# Nanobody mutations at the surface of a DUF2914 domain-containing protein

The target was a DUF2914 domain-containing protein from a Gemmatimonadota bacterium, possibly represented here by a single domain. Its site consisted mainly of β-strand residues, with a few from adjoining loops. The binder was a 122-residue nanobody (VHH). All structures and outcomes were computed rather than measured.

Target sequence: MSRALVPILVFATGLASPLGAQEKPVTVDIAVARSVVDRMPVDTASAFPADVGQVACWTAVTGAAGTTIQHVWIQGENEYPVSLNVGGSPWRTWSTKSIPPEWAGEWRVEVRDVAGTVLATARFTVGS

Starting nanobody: QVQLVESGGGLVQAGGSLRLSCAASGRTESIYFMGWFRQAPGKERDIVAAISWRSGGTYYADSVKGRFTISRDNAKNTVYLQMNSLKPEDTAVYYCNALVRLATTTILIQSWGQGTQVTVSS

Predicted complex (target, then binder):
């Protein structure tokens, strides 16, 4: 009852942890790149030519060992999730997405936890 | 946030060697990777080599494998590119590059040096 000393005993119900109590935060650093080679993002950018063929999302995750995250690739209303296990802290992991020229346009990748909370977002474009 | 200064370029005969250096300053604790890109006249800028700042893992483009070696000096925040058995096709401006985390975001961005010319005569 560490919060017994606080005015907020209210269980708000469903959400005691977000009331300003400092917990070990999950952090995610993101790079978008043409590829991942030997565990490194290669040719990082936020804009790619229409003929890029494939794009990678590389992430470094801290504070989420033993959990699952998703890389959710998004264009417009279309979502393409990839589930990734987080085996330690820090943990480096990535996914790739094939993007043919007819899918050129604005994209983003959202990194979500198992509850669907967005931990980080990277935006990029594939040109025409 | 991170400043990069290259040195070591110049004119060399085919078959010769050069060593490029890149010293990083500023928020060097935010670096994930450092490396080298090159751009020849009329061509796109291409990656040459990279090194993971924490693990020391390296990457080399196929065209330079076995001839170029990337290394780092942790105490000096400096990365080196040893270029051996140079060919005229290696002629380019060589750019130091660092992939760094911005202090207030989760986004990794590239920071670039000004470039150093390498010219390999036949």
């Amino acid at each position: 009852m560490s919060r017994a000393l606080v005015p907020i005993l209210v269980f708000a119900t469903g959400l005691a942890s977000p009331l300003g109590a400092q917990e070990k935060p999950v952090t995610v650093d993101i790079a978008v790149a043409r590829s991942v080679v030997d565990r490194m993002p290669v040719d990082t950018a936020s804009a790619f030519p229409a003929d890029v063929g494939q794009v990678a999302c590389w992430t470094a995750v801290t504070g989420a060992a033993g959990t699952t995250i998703q890389h959710v690739w998004i264009q417009g209303e279309n979502e393409y999730p990839v589930s990734l296990n987080v085996g330690g802290s820090p943990w480096r992991t990535w996914s790739t997405k094939s993007i043919p020229p007819e899918w050129a346009g604005e994209w983003r990748v959202e990194v979500r936890d198992v509850a669907g909370t967005v931990l980080a977002t990277a935006r990029f474009t594939v040109g025409s | 946030q991170v400043q990069l200064v290259e040195s070591g370029g110049g004119l060399v005969q085919a078959g010769g060697s050069l060593r490029l250096s890149c010293a990083a300053s500023g928020r060097t604790e935010s670096i994930y990777f450092m490396g080298w890109f090159r751009q020849a006249p009329g061509k796109e800028r291409d990656i040459v080599a990279a090194i993971s700042w924490r693990s020391g893992g390296t990457y080399y483009a196929d065209s330079v494998k076995g001839r170029f070696t990337i290394s780092r000096d942790n105490a000096k925040n400096t990365v080196y590119l040893q270029m051996n058995s140079l060919k005229p096709e290696d002629t380019a401006v060589y750019y130091c590059n660092a992939l760094v985390r911005l202090a207030t975001t989760t986004i990794l961005i590239q920071s670039w040096g000004q470039g150093t010319q390498v010219t390999v005569s036949s």

In the starting model, the backbone of binder CDR3 hydrogen-bonded to that of target I30. Binder Y32 and F33 in CDR1 lay against target W58, CDR2 met target V37, M40 and R92, and binder R101 formed a salt bridge with target D29. Each design was made by mutating the current lead, initially this nanobody.

## CDR3 along the target strand

With L108→T in place, the binder was predicted to underperform the current lead by a wide margin. The CDR3 leucine had rested on target D29, I30, A31 and W58 while its backbone bonded to target I30. The threonine variant could not be placed reliably, suggesting that a shorter, polar side chain covered this largely nonpolar patch poorly. Leucine was kept.

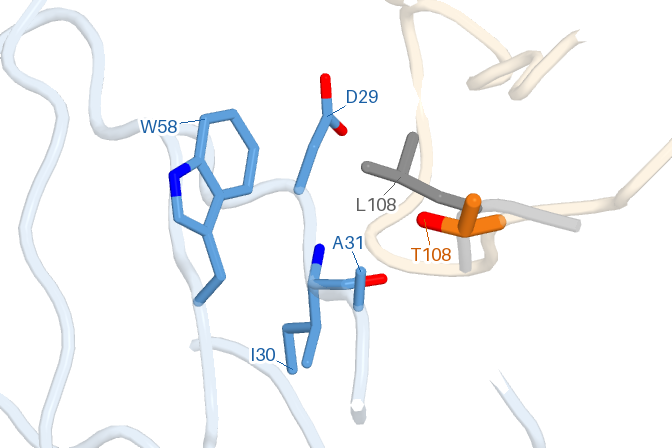
L108→T, laid onto the earlier pose near target D29, I30, A31 and W58, with the old side chain gray, the new one orange and target residues blue. These views use one predicted model apiece and draw its polar contacts as dashes; only those that persist from model to model count as bonds in the text.

The predicted affinity conferred by T106→D trailed that of the current lead. Aspartate preserved this position's backbone hydrogen bond to target I30 but gave up threonine's packing against target V28. Binder Q110 gained a hydrogen bond to target T44, yet a charge beside nonpolar strand residues may have cost more than it returned. The mutation was dropped.

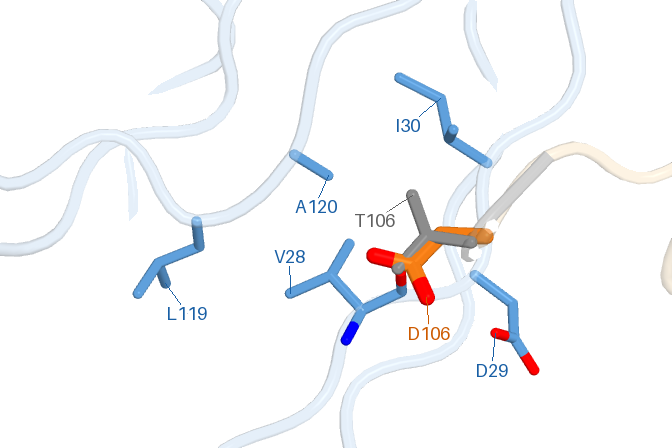
T106→D beside target V28, D29, I30, L119 and A120.

## Packing around target V28, M40 and W58

In the variant carrying Y32→W and A50→N, modelled recognition of the target was poorer. Tryptophan in CDR1 reproduced tyrosine's hydrogen bond to target D29 and its packing against target D29, W58 and A60. Asparagine in CDR2 touched target M40, as alanine had. Apart from binder R101 no longer packing against target D29, the contacts offered little explanation, and neither mutation could be blamed alone. Both were discarded.

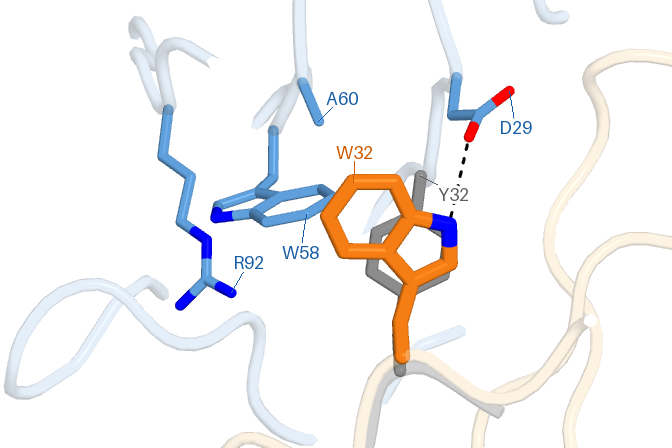
Y32→W among target D29, W58, A60 and R92.

The binder with T106→G was a stronger predicted hit than the current lead and replaced it. Glycine kept the backbone bond to target I30, and binder Q110 gained a hydrogen bond to the backbone of target T44. Packing was lost between binder position 106 and target V28, binder I107 and target A122, and binder L108 and target I30. Removing the side chain may have let CDR3 pair with the strand under less strain.

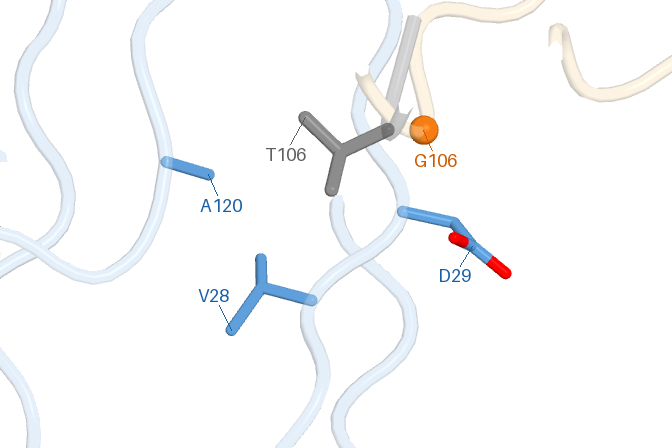
T106→G beside target V28, D29 and A120.

With G106→L in place, the binder was computed to fall far short of the current lead. Leucine retained the bond to target I30 and added packing against target V28 and A120. Other contacts appeared, including binder I107 with target A122, while binder L99 left target T44. Since glycine also surpassed threonine, backbone freedom probably mattered more here than added packing. Glycine stayed.

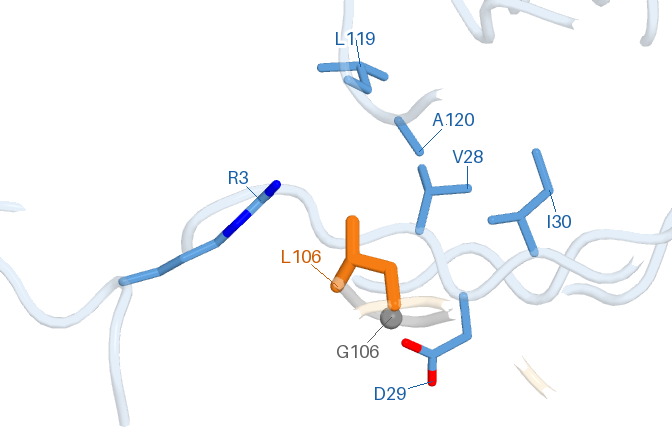
G106→L with target R3, V28, D29, I30, L119 and A120.

The affinity expected from Y32→V lay far below that of the current lead. Valine only grazed target D29, whereas tyrosine had hydrogen-bonded to it and also covered target W58 and A60. The binder shifted, separating its F33 from target P41 and R92 and breaking the bond from its S52 to target R92. The longer, hydroxyl-bearing tyrosine apparently helped set the binding orientation, and it was retained.

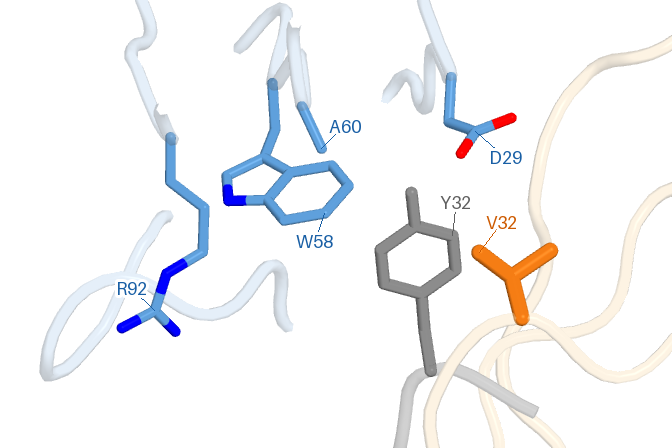
Y32→V among target D29, W58, A60 and R92.

## CDR2 at target R92 and the CDR3 loop

In the variant combining S52→D and R54→S, predicted recognition was better, and both CDR2 mutations were carried forward. The hydrogen bond from binder position 52 to target R92 became a salt bridge. Binder position 54, previously without a stable partner, hydrogen-bonded to the same arginine, which now lay against binder Y32 instead of F33. Adding a negative charge and removing a positive one plausibly suited this basic residue, although the two effects were not separated.

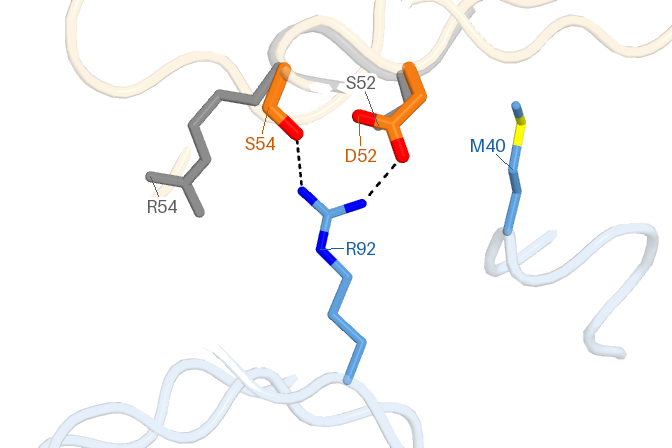
S52→D and R54→S near target M40 and R92.

The binder with L108→G was a much weaker predicted hit than the current lead. Leucine had covered target A31 and W58 and shared a backbone bond with target I30; with glycine, no dependable binding arrangement emerged. As with threonine, the likely cause was loss of a hydrophobic anchor, so leucine remained.

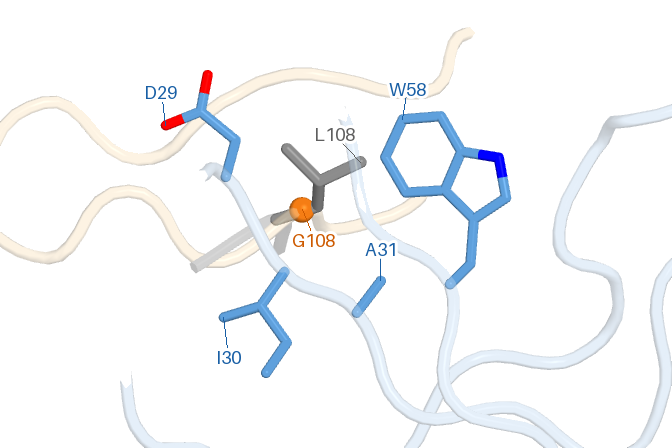
L108→G near target D29, I30, A31 and W58.

With L102→Q, T104→R and T105→G in place, the binder was predicted to outperform the current lead, and all three were adopted. Binder positions 102 and 104 had lacked steady contacts and now brushed target D29 and T27, respectively. Position 105 extended its light contact with target V28 to D29.

The clearer changes lay elsewhere. Binder G106 gained a backbone hydrogen bond with target V28, binder I107 met target A122, and binder Y59 reached target V42, although binder R101 lost its packing against target D29. Together, the mutations may have let CDR3 follow the strand further.

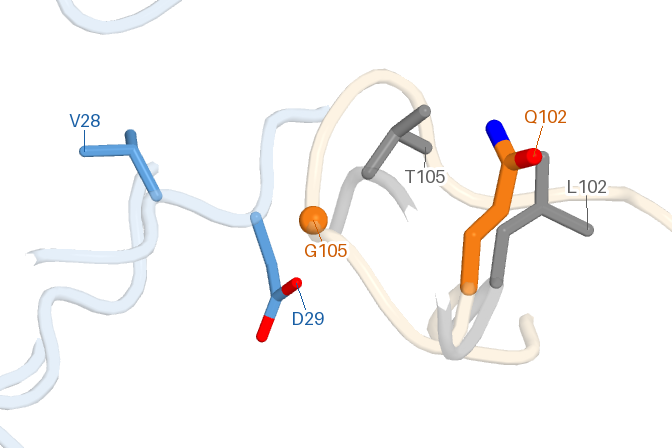
T105→G and L102→Q beside target V28 and D29, with the old binder laid onto the new pose.

## Around target M40 and neighbouring surfaces

The modelled affinity conferred by G57→M, Q102→Y and L108→M trailed that of the current lead. In CDR2, binder M57 lay against target D38, where glycine had skimmed target M40. Binder Y102 stayed as marginal to target D29 as glutamine had been. Binder M108 kept leucine's contacts and added packing with target D29 and I30, while binder L99 lost target T44. These mostly added contacts did not explain the decline, and none of the mutations was kept.

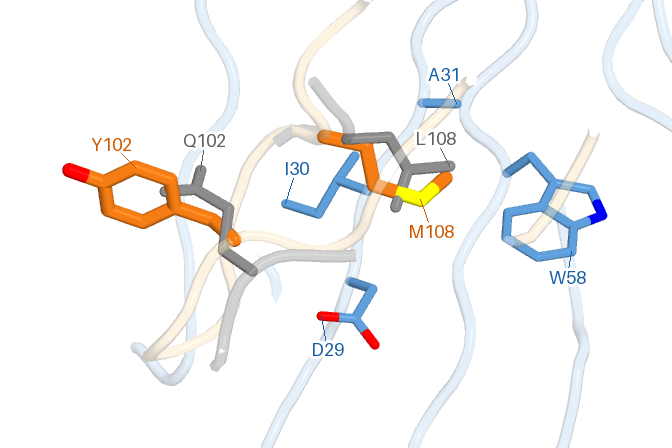
L108→M and Q102→Y near target D29, I30, A31 and W58.

In the D52→E variant, computed recognition was poorer. Glutamate maintained the salt bridge to target R92 and also touched target M40. However, hydrogen bonds from binder S54 to target R92 and from binder Q110 to the target T44 backbone disappeared, as did packing of binder I107 against target A122. With charge unchanged, the extra methylene probably disturbed the local geometry. Aspartate was retained.

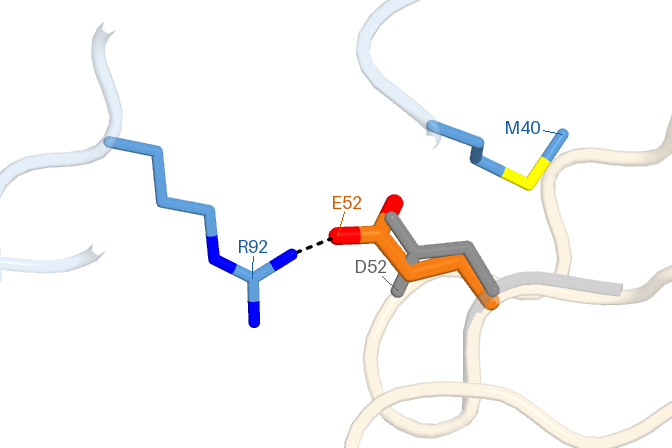
D52→E beside target M40 and R92.

The binder with F33→Y, G57→K and Q102→I was a far weaker predicted hit than the current lead. Binder Y33 still lay on target M40 and P41 and hydrogen-bonded to the latter's backbone, but lacked phenylalanine's contact with target W58. Binder K57 and I102 lost even the faint contacts of their predecessors. Nearby packing rearranged, with binder L99 moving from target T44 to P41 and binder Y59 leaving target V42. The lost aromatic contact may have mattered, but no mutation was isolated, and all were dropped.

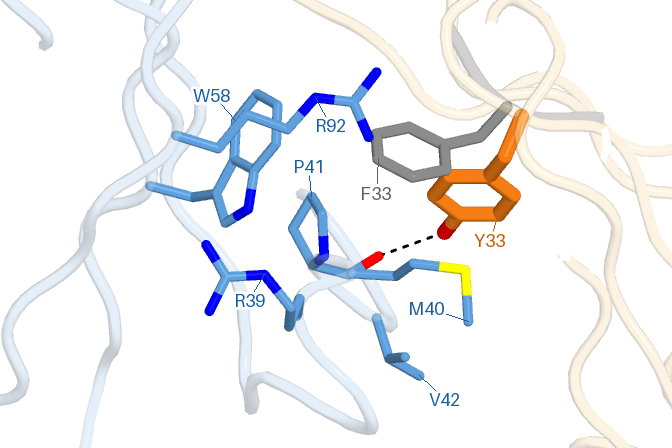
F33→Y among target R39, M40, P41, V42, W58 and R92.

## CDR1 at target D29 and the base of CDR2

With Y32→D in place, the binder was predicted to underperform the current lead. Aspartate gave up tyrosine's hydrogen bond and its packing against target D29, W58, A60 and R92, and put a negative charge near target D29. The salt bridge from binder R101 to that residue also broke. Charge repulsion and loss of the ring were plausible causes, and tyrosine stayed.

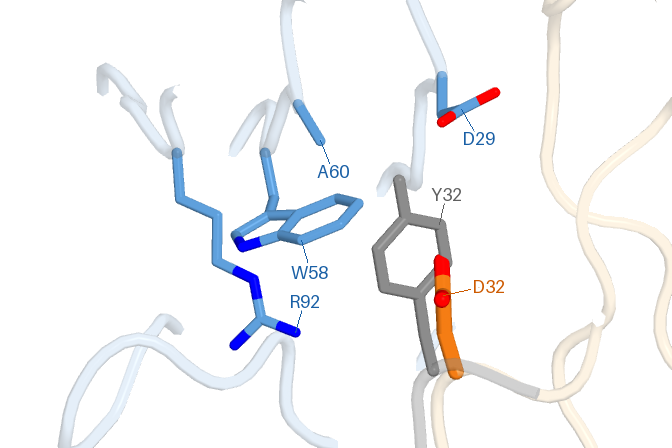
Y32→D among target D29, W58, A60 and R92.

The affinity computed for Y32→R fell far behind that of the current lead. Arginine formed a salt bridge with target D29 but lacked tyrosine's packing against target W58, A60 and R92. The binder moved, its D52 lost the salt bridge to target R92, and its F33 left target P41. Complementary charge apparently could not replace the ring's fit, and the mutation was rejected.

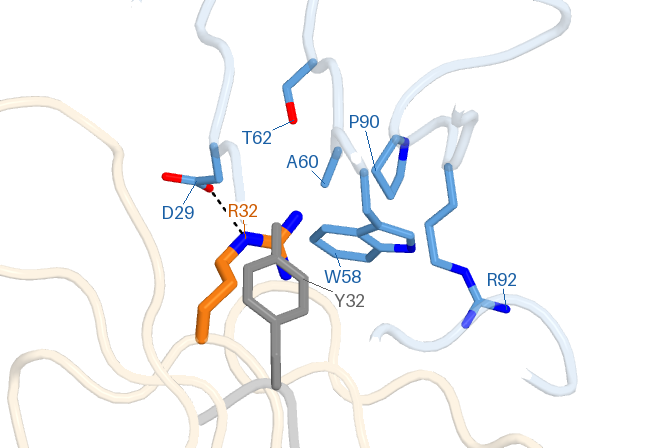
Y32→R with target D29, W58, A60, T62, P90 and R92.

In the A50→W variant, predicted recognition was poorer. Tryptophan packed against target M40, which alanine had only skimmed in the current lead. Binder R101 and L108 gained packing on the target strand, but binder Y32 lost contact with target R92. The bulky ring may have displaced neighbouring groups, though the contacts left the cause uncertain. Alanine was kept.

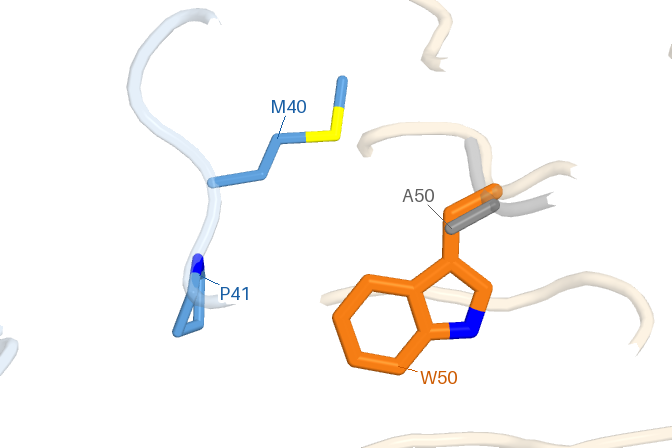
A50→W beside target M40 and P41.

## The interface as a whole

The best design carried S52→D, R54→S, L102→Q, T104→R, T105→G and T106→G. It was predicted to be far better than the starting nanobody, and its interface was modelled with confidence.

Final nanobody: QVQLVESGGGLVQAGGSLRLSCAASGRTESIYFMGWFRQAPGKERDIVAAIDWSSGGTYYADSVKGRFTISRDNAKNTVYLQMNSLKPEDTAVYYCNALVRQARGGILIQSWGQGTQVTVSS

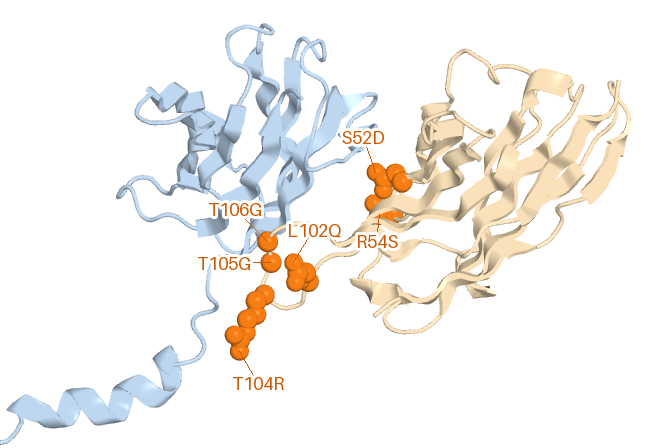
The final complex, with the target pale blue, the binder pale orange and side chains that differ from the start as orange spheres.

The predictions favored a binder that paired its CDR3 backbone with target V28 and I30. Glycine was the best residue tried at binder position 106, and Q102, R104 and G105 helped as a group. Hydrophobic side chains followed, with binder I107 against target I30 and A122 and binder L108 anchored on target A31 and W58.

In CDR1, the models preferred tyrosine at position 32, covering target W58 and hydrogen-bonding to target D29, which also paired with binder R101. Binder F33 spanned target M40, P41 and W58. Target R92 was best served by the short acidic D52 together with the small polar S54 of the binder. Binder I47, Y59, L99 and Q110 completed the interface across target V37, V42 and T44.

The predictions disfavored small residues at binder position 108, the side chains tried at 106, nonaromatic residues at 32, a longer acid at 52 and a bulky ring at 50. Extra packing alone was a poor guide: the favored design held backbone pairing, aromatic contacts and the polar network at target R92 together.